# Minibinder mutations against dethiobiotin synthetase BioD

The target is ATP-dependent dethiobiotin synthetase BioD from Gammaproteobacteria.

Target sequence: MVYFIAGTDTDSGKTLVASSLLHLASKQGTTLGVKPIASGCEQTPAGLRNSDALALMAESNLNLNYDRVNPFAFAPAIAPHIAAKQVGISLNADLVSAHLKTLPLNEVDFALVKAPVAGDCR

Starting binder: MEDLRELMRRAERGEPVINPIETKNSPEIFRLVRSFIRELERVKNASREEKIKVFEKYGVDYDRLFNYQ

Predicted starting complex, target first:
């Protein structure tokens, strides 16, 4: 089963709901949570990191590299499509869905995709 | 995965989306997830204590998961 969640990141209930679904499903089978797009990411020695993406990874029992979970990570805390243009990327549904097709979303018992909505700066 | 593309397009247009892309290979997980979401919707405007009771009913540690925020 694949679950798609989109909403504002300022609604902290979305992260809680998403991580709770993964936690609950992990008791019964294999799980994978991904956040393909994030702006306002924190710079670390390992690269840009998003706290929601890290939370989804922590509650997933199938481990993927961070860059497979969050391939479109941007440092500025602005709308993701604007942040992407600043680095020469035209962010759209076709690009993101092409990445998602490379992931084992249909191979796990429960998969979750968390995405921002247009106008969301985070 | 064509459904994922359409769901991404809805998100691009500013639509909030909480949708399953259902498979038949995990019926117990599907029932459990739907039941939990229905309970969360029931208590969405309730007190924090009532929300915690829903999490506890499903064996989900509210405090640990809340700390991700």
């Amino acid at each position: 089963m694949v679950y798609f969640i989109a909403g504002t990141d300022t609604d902290s209930g979305k992260t809680l709901v998403a991580s709770s679904l993964l936690h609950l499903a992990s008791k019964q089978g294999t799980t994978l949570g991904v956040k393909p797009i994030a702006s306002g990411c924190e710079q670390t020695p390992a690269g840009l990191r998003n706290s929601d993406a890290l939370a989804l990874m922590a509650e997933s029992n199938l481990n993927l590299n961070y860059d497979r979970v969050n391939p479109f990570a941007f440092a500025p805390a602005i709308a993701p499509h604007i942040a992407a243009k600043q680095v020469g990327i035209s962010l759209n549904a076709d690009l993101v869905s092409a990445h998602l097709k490379t992931l084992p979303l249909n191979e796990v018992d429960f998969a979750l995709v968390k995405a921002p909505v247009a106008g969301d700066c985070r | 995965m064509e459904d994922l593309r359409e769901l991404m397009r809805r998100a691009e247009r500013g639509e909030p989306v909480i949708n399953p892309i259902e498979t038949k290979n995990s019926p117990e997980i599907f029932r459990l997830v739907r039941s939990f979401i229905r309970e969360l919707e029931r208590v969405k405007n309730a007190s924090r204590e009532e929300k915690i009771k829903v999490f506890e009913k499903y064996g989900v540690d509210y405090d640990r998961l809340f700390n991700y925020q």

All structures here are computed, and every effect on binding is predicted from them rather than measured.

## Arg9Asn and Val60Trp

The starting binder is the first reference for comparison. Its Arg9 (helix 1) forms a salt bridge with target Asp94, and its loop residue Val60 rests against target Ser20, His23 and Leu24. I'd call this pair a heavy loser for predicted binding. No reliable bound arrangement emerges. Tryptophan may be too bulky here, but the lost charge could also matter.

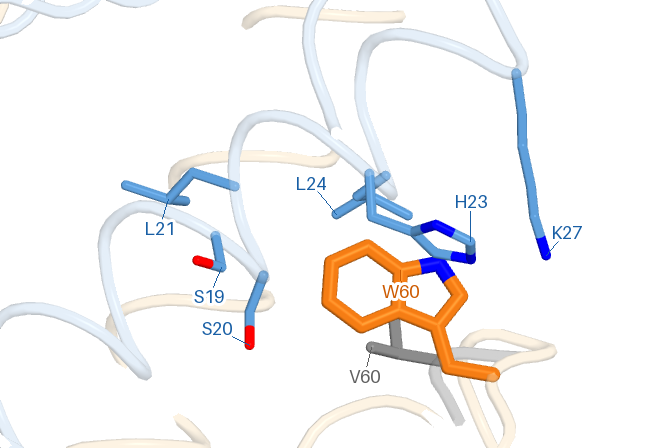
Val60Trp near target Ser20, His23 and Leu24, with the old side chain gray, the new one orange and target residues blue. In every panel, a dashed line is a polar contact in that particular model; the text goes by what most predictions agree on, which may be fewer bonds.

## Val17Tyr and Tyr68Arg

Binder loop residue Val17 touches target Phe4 and hydrogen-bonds backbone to backbone with Ala6. Binder Tyr68 (helix 4) covers target Ser19, Ala55, Ala58 and Glu59, hydrogen-bonding to the last. The modelled complex is likely looser than with the reference. Tyr17 only grazes the target, while Arg68 forms a salt bridge with target Glu59 but leaves Ser19. Either loss of fit could be responsible.

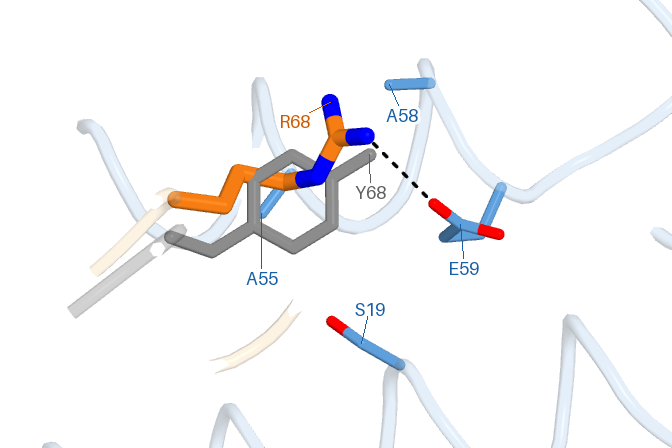
Tyr68Arg beside target Ser19, Ala55, Ala58 and Glu59.

## Asn19Gly

Binder loop residue Asn19 shares a backbone hydrogen bond with target Phe4. Predicted effect on binding: essentially none. Glycine keeps that bond, suggesting that the asparagine side chain adds little.

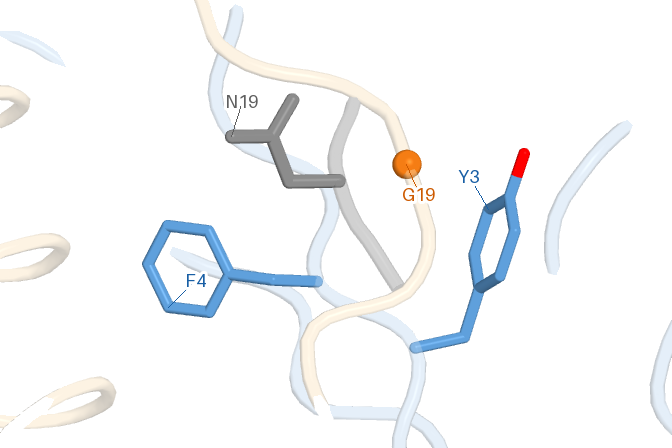
Asn19Gly beside target Tyr3 and Phe4.

## Gln69Leu

The binder's last residue, Gln69, hydrogen-bonds to the side chain and backbone of target Ser12. I'd call Gln69Leu a loser for predicted binding. Leucine finds no lasting contact, probably because its side chain cannot form hydrogen bonds.

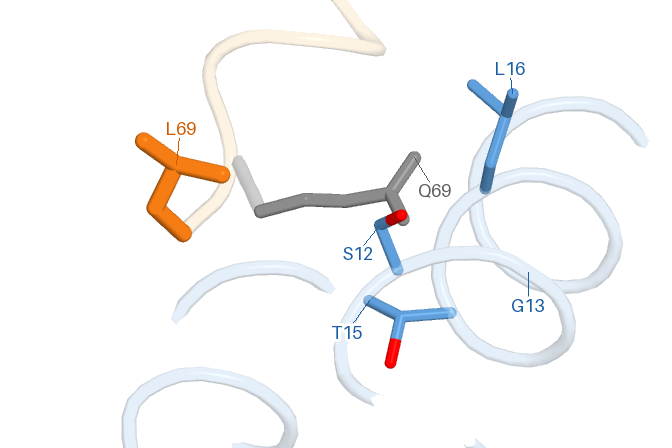
Gln69Leu near target Ser12, Thr15 and Leu16.

## Ala11Glu and Arg64Glu

Binder Ala11 (helix 1) shares a backbone hydrogen bond with target Ala118, and binder Arg64 (helix 4) forms a salt bridge with target Glu59. The complex is predicted to be far looser than with the reference. Its geometry is uncertain. Repulsion between binder Glu64 and target Glu59 is plausible, though Ala11Glu may contribute.

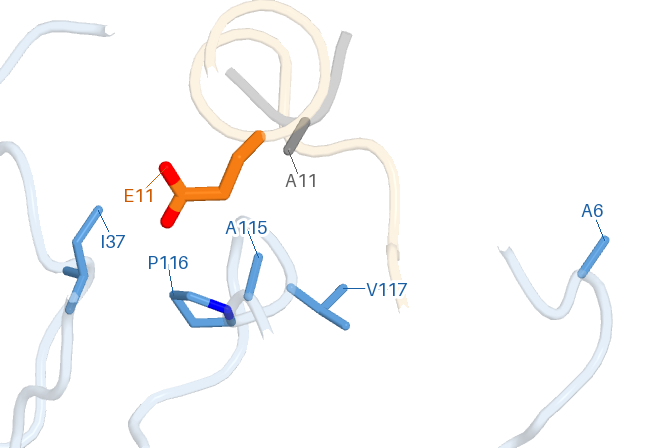
Ala11Glu near target Ala6, Ile37, Pro116 and Val117.

## Ser26Arg and Leu32Ile

Binder loop residue Ser26 hydrogen-bonds to the backbone of target Asp109, and binder Leu32 (helix 2) touches target Leu24. Expected effect on binding: neutral. Arg26 forms a salt bridge with target Asp109 and bonds to the backbone of target Gln28, while Ile32 touches both Leu24 and Gln28. The added contacts bring no evident benefit, and neither mutation is kept.

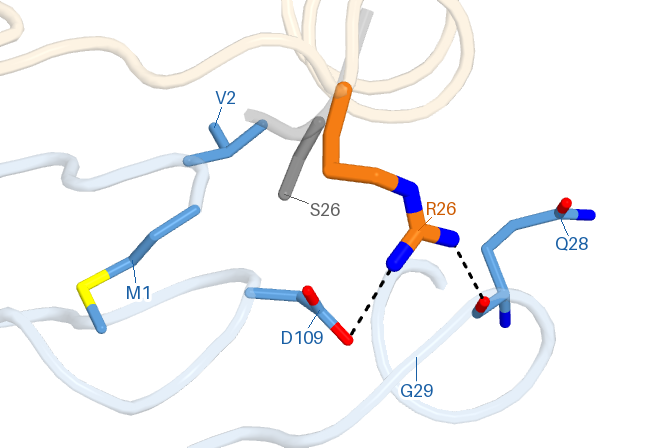
Ser26Arg near target Gln28, Gly29 and Asp109.

## Ile29Ala

Binder Ile29 (helix 2) nestles among target Ala25, Gln28, Asp109 and Phe110. I'd call this mutation a major loser for predicted binding. The binder can no longer be placed reliably, suggesting that alanine is too small to preserve a hydrophobic anchor.

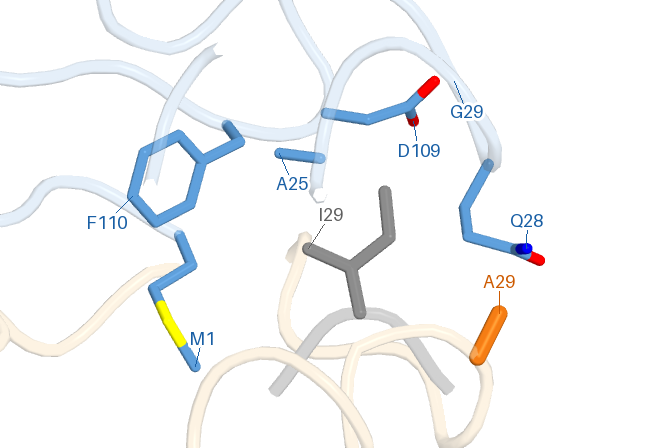
Ile29Ala among target Ala25, Gln28, Asp109 and Phe110.

## Glu15Leu and Arg64Lys

Binder loop residue Glu15 only brushes target Ala6 and Val117, while binder Arg64 pairs with target Glu59. The modelled complex is likely much looser than with the reference, and has no dependable geometry. Lysine keeps the positive charge, so arginine's reach and shape may matter, or Leu15 may do the damage.

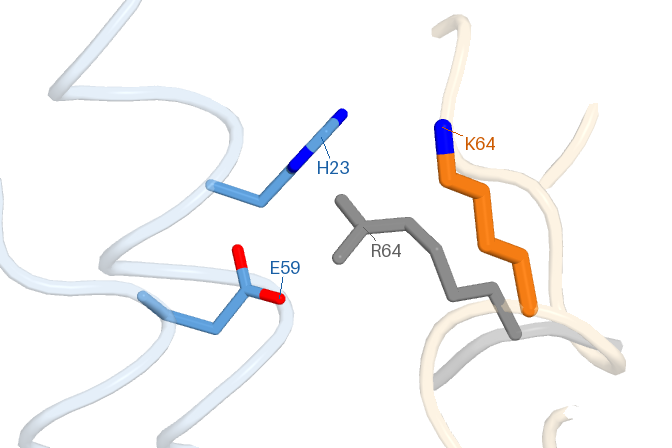
Arg64Lys beside target His23 and Glu59.

## Ile37Leu

Binder Ile37 (helix 2) lies against target Tyr3 and Leu21. Computed effect on binding: none to speak of. Leucine keeps the same partners, so either hydrophobic shape seems to fit. The reference retains isoleucine.

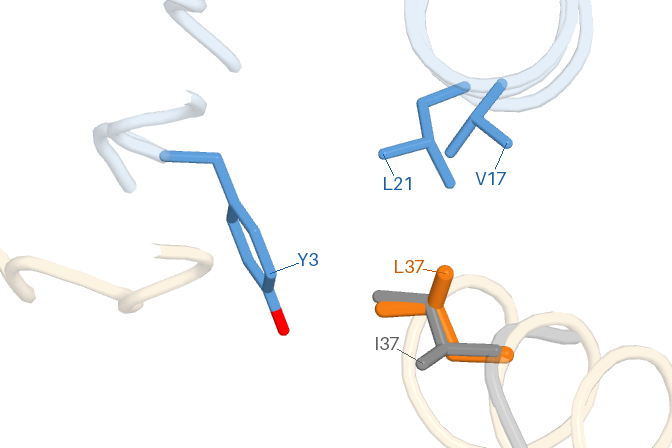
Ile37Leu beside target Tyr3, Val17 and Leu21.

## Asn19Asp and Ile21Glu

Binder loop residues Asn19 and Ile21 make backbone hydrogen bonds with target Phe4 and Val2, respectively, and Ile21 also leans on that valine. I'd call this pair a severe loser for predicted binding. No convincing complex emerges. Negative charges may be costly beside this hydrophobic target strand, though neither mutation can be singled out.

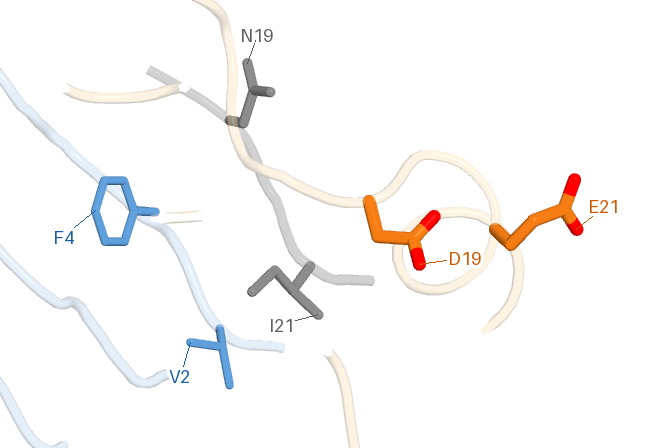
Asn19Asp and Ile21Glu, overlaid on the reference's pose, near target Val2 and Phe4.

## Gln69Asn

This design shortens the side chain of the binder's terminal Gln69, which hydrogen-bonds to target Ser12. The complex is expected to be looser than with the reference. Like leucine, asparagine holds no stable contact, suggesting that the position needs glutamine's length as well as its amide.

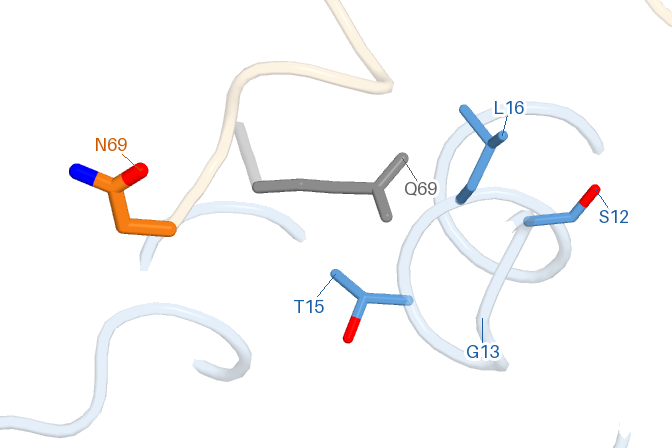
Gln69Asn near target Ser12, Thr15 and Leu16.

## Glu15Gln

Binder Glu15 makes only glancing contact with target Ala6 and Val117. Predicted effect on binding: neutral. Glutamine merely skims target Val117, so the charge seems dispensable at this peripheral loop position. The starting binder remains the reference.

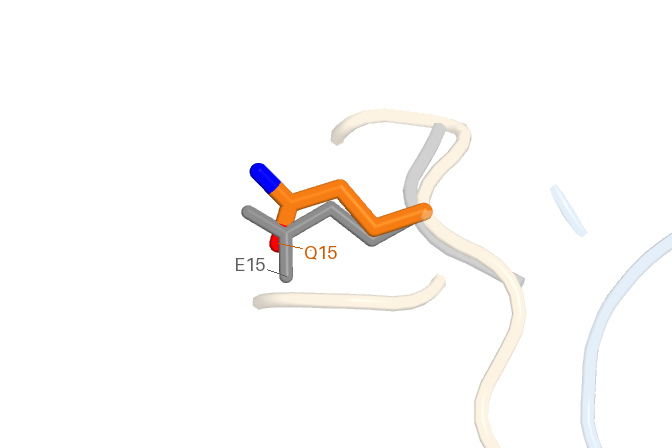
Glu15Gln, with no target residue close enough to draw.

## Arg9Met and Arg64Met

Binder Arg9 and Arg64 form salt bridges with target Asp94 and Glu59, respectively. I'd call this pair a big loser for predicted binding. The binder settles into no clear position. Methionine is long and flexible but uncharged, so the loss of one or both salt bridges is a likely cause.

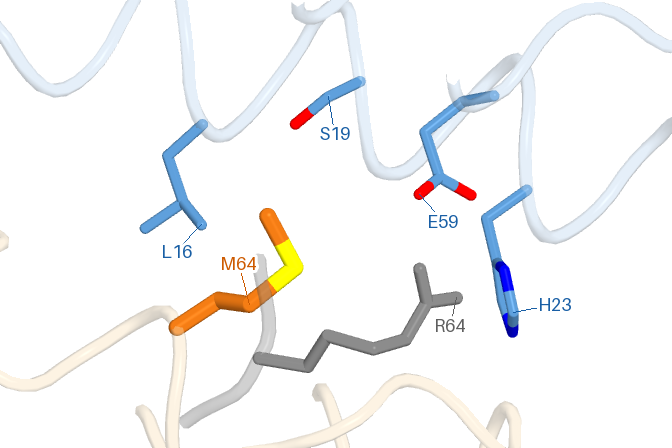
Arg64Met, overlaid on the reference's pose, near target Leu16, Ser19, His23 and Glu59.

## Glu12Gln and Ile29Phe

Binder Glu12 (helix 1) touches target Asn92 and hydrogen-bonds to the backbone of Ala93. Binder Ile29 sits among target Ala25, Gln28, Asp109 and Phe110. The modelled complex is likely far looser than with the reference, and its arrangement is unclear. Phenylalanine may overfill the space that alanine seems to underfill, although Glu12Gln could also be responsible.

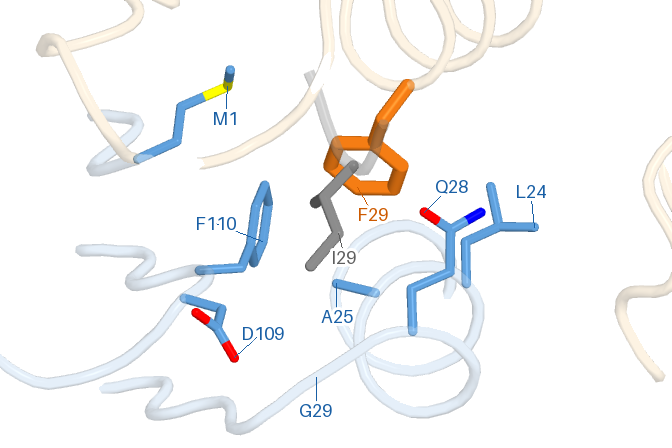
Ile29Phe among target Leu24, Ala25, Gln28, Asp109 and Phe110.

## Met1Tyr and Asn19Tyr

The binder's terminal Met1 touches target Lys101 and Leu105, and its Asn19 bonds to the backbone of target Phe4. Predicted effect on binding: unfavorable. Tyr1 hydrogen-bonds to target Asn106, and the backbone bond of Tyr19 switches to target Val113. The bulky ring may displace the loop, but the two effects are not separated.

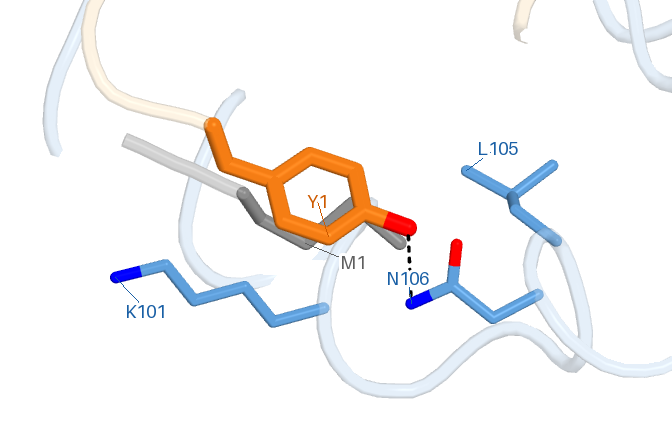
Met1Tyr near target Lys101, Leu105 and Asn106.

## Leu65Met

Binder Leu65 (helix 4) lies against target Ser19, Ser20, His23 and Glu59. I'd call Leu65Met a winner for predicted binding, and this design becomes the reference. Methionine keeps those partners and also reaches target Leu16, probably because its longer, unbranched chain follows the target helix more closely. Binder Gln69 also meets Leu16, while giving up part of its hold on target Ser12.

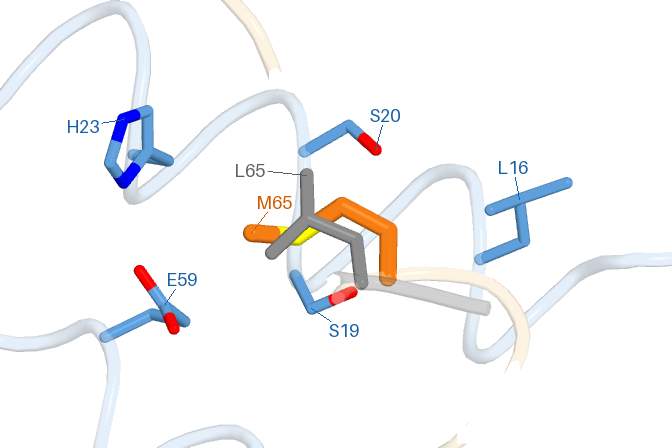
Leu65Met beside target Leu16, Ser19, Ser20, His23 and Glu59.

## Met8Trp and Phe55Tyr

Binder Met8 (helix 1) contacts target Phe4, Ala93, Val96 and Ala115, and binder Phe55 (helix 3) touches target Leu16. The modelled complex is likely tighter than with the reference, so both mutations are carried forward with Leu65Met. Trp8 leaves Phe4 but keeps its other partners and spreads onto target Pro36, Ile37, Val113 and Pro116. Tyr55 touches target Ser20 as well as Leu16. The broad indole ring plausibly fills this hydrophobic patch better, even though binder Ala11 and Glu12 lose hydrogen bonds to the target backbone. Neither mutation is tested alone, so the credit belongs to the pair.

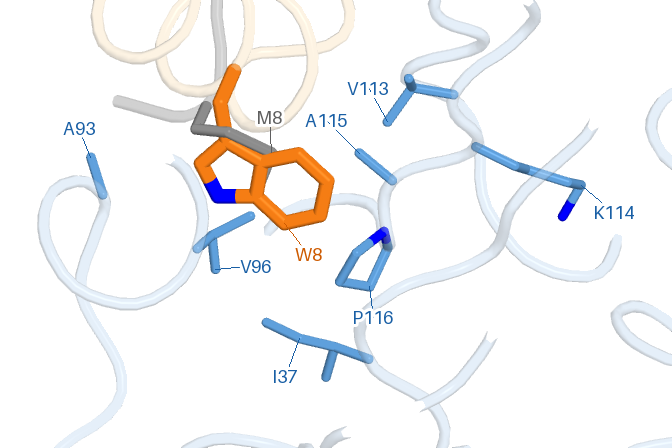
Met8Trp among target Ile37, Ala93, Val96, Val113, Ala115 and Pro116.

## Arg64Trp

Binder Arg64 still forms its salt bridge with target Glu59 in the reference. Predicted effect on binding: strongly unfavorable. Tryptophan rests against Glu59 but cannot pair with its charge, and binder Tyr68 loses its packing against the same residue. Together with the glutamate, lysine and methionine designs, this single mutation suggests that the site needs both arginine's charge and its shape.

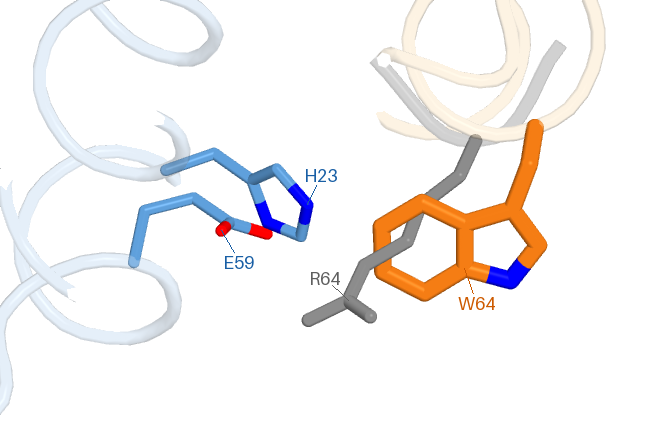
Arg64Trp beside target His23 and Glu59.

## Met8Trp, Phe55Tyr and Leu65Met together

The best design overall carries these three mutations and is predicted to bind far better than the starting binder, with a confidently modelled interface.

Final binder: MEDLRELWRRAERGEPVINPIETKNSPEIFRLVRSFIRELERVKNASREEKIKVYEKYGVDYDRMFNYQ

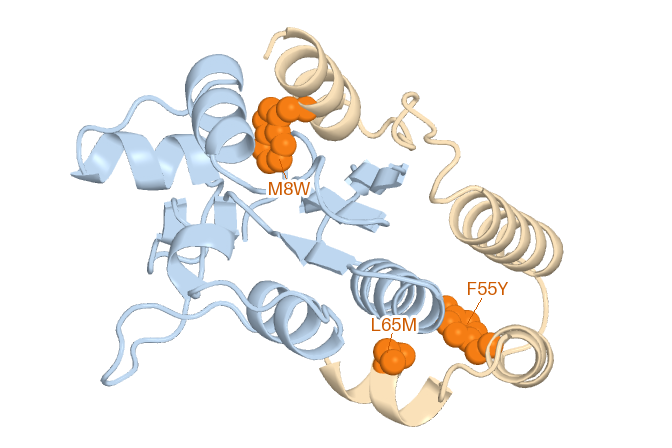
The final complex, with the target pale blue, the binder pale orange and the side chains of Trp8, Tyr55 and Met65 as orange spheres.

The predictions favor well-fitted hydrophobic side chains at the binder's anchors: isoleucine at 29 against target Phe110, methionine at 65 along the target helix bearing Ser19 and His23, and, as a pair, tryptophan at 8 near target Val96 and Val113 with tyrosine at 55 near target Leu16. They also favor two specific polar residues, arginine at 64 to pair with target Glu59 and glutamine at 69 to reach target Ser12.

The binder appears to tolerate Glu15Gln, Asn19Gly, Ile37Leu and the Ser26Arg and Leu32Ile pair, without gain. The predictions argue most directly against shrinking binder Ile29 or replacing Arg64 or Gln69. Less certainly, because these come only in pairs, they discourage bulky rings at binder positions 17, 19, 29 and 60, acidic side chains facing target Val2 and Phe4, and the loss of binder Arg9 or Tyr68.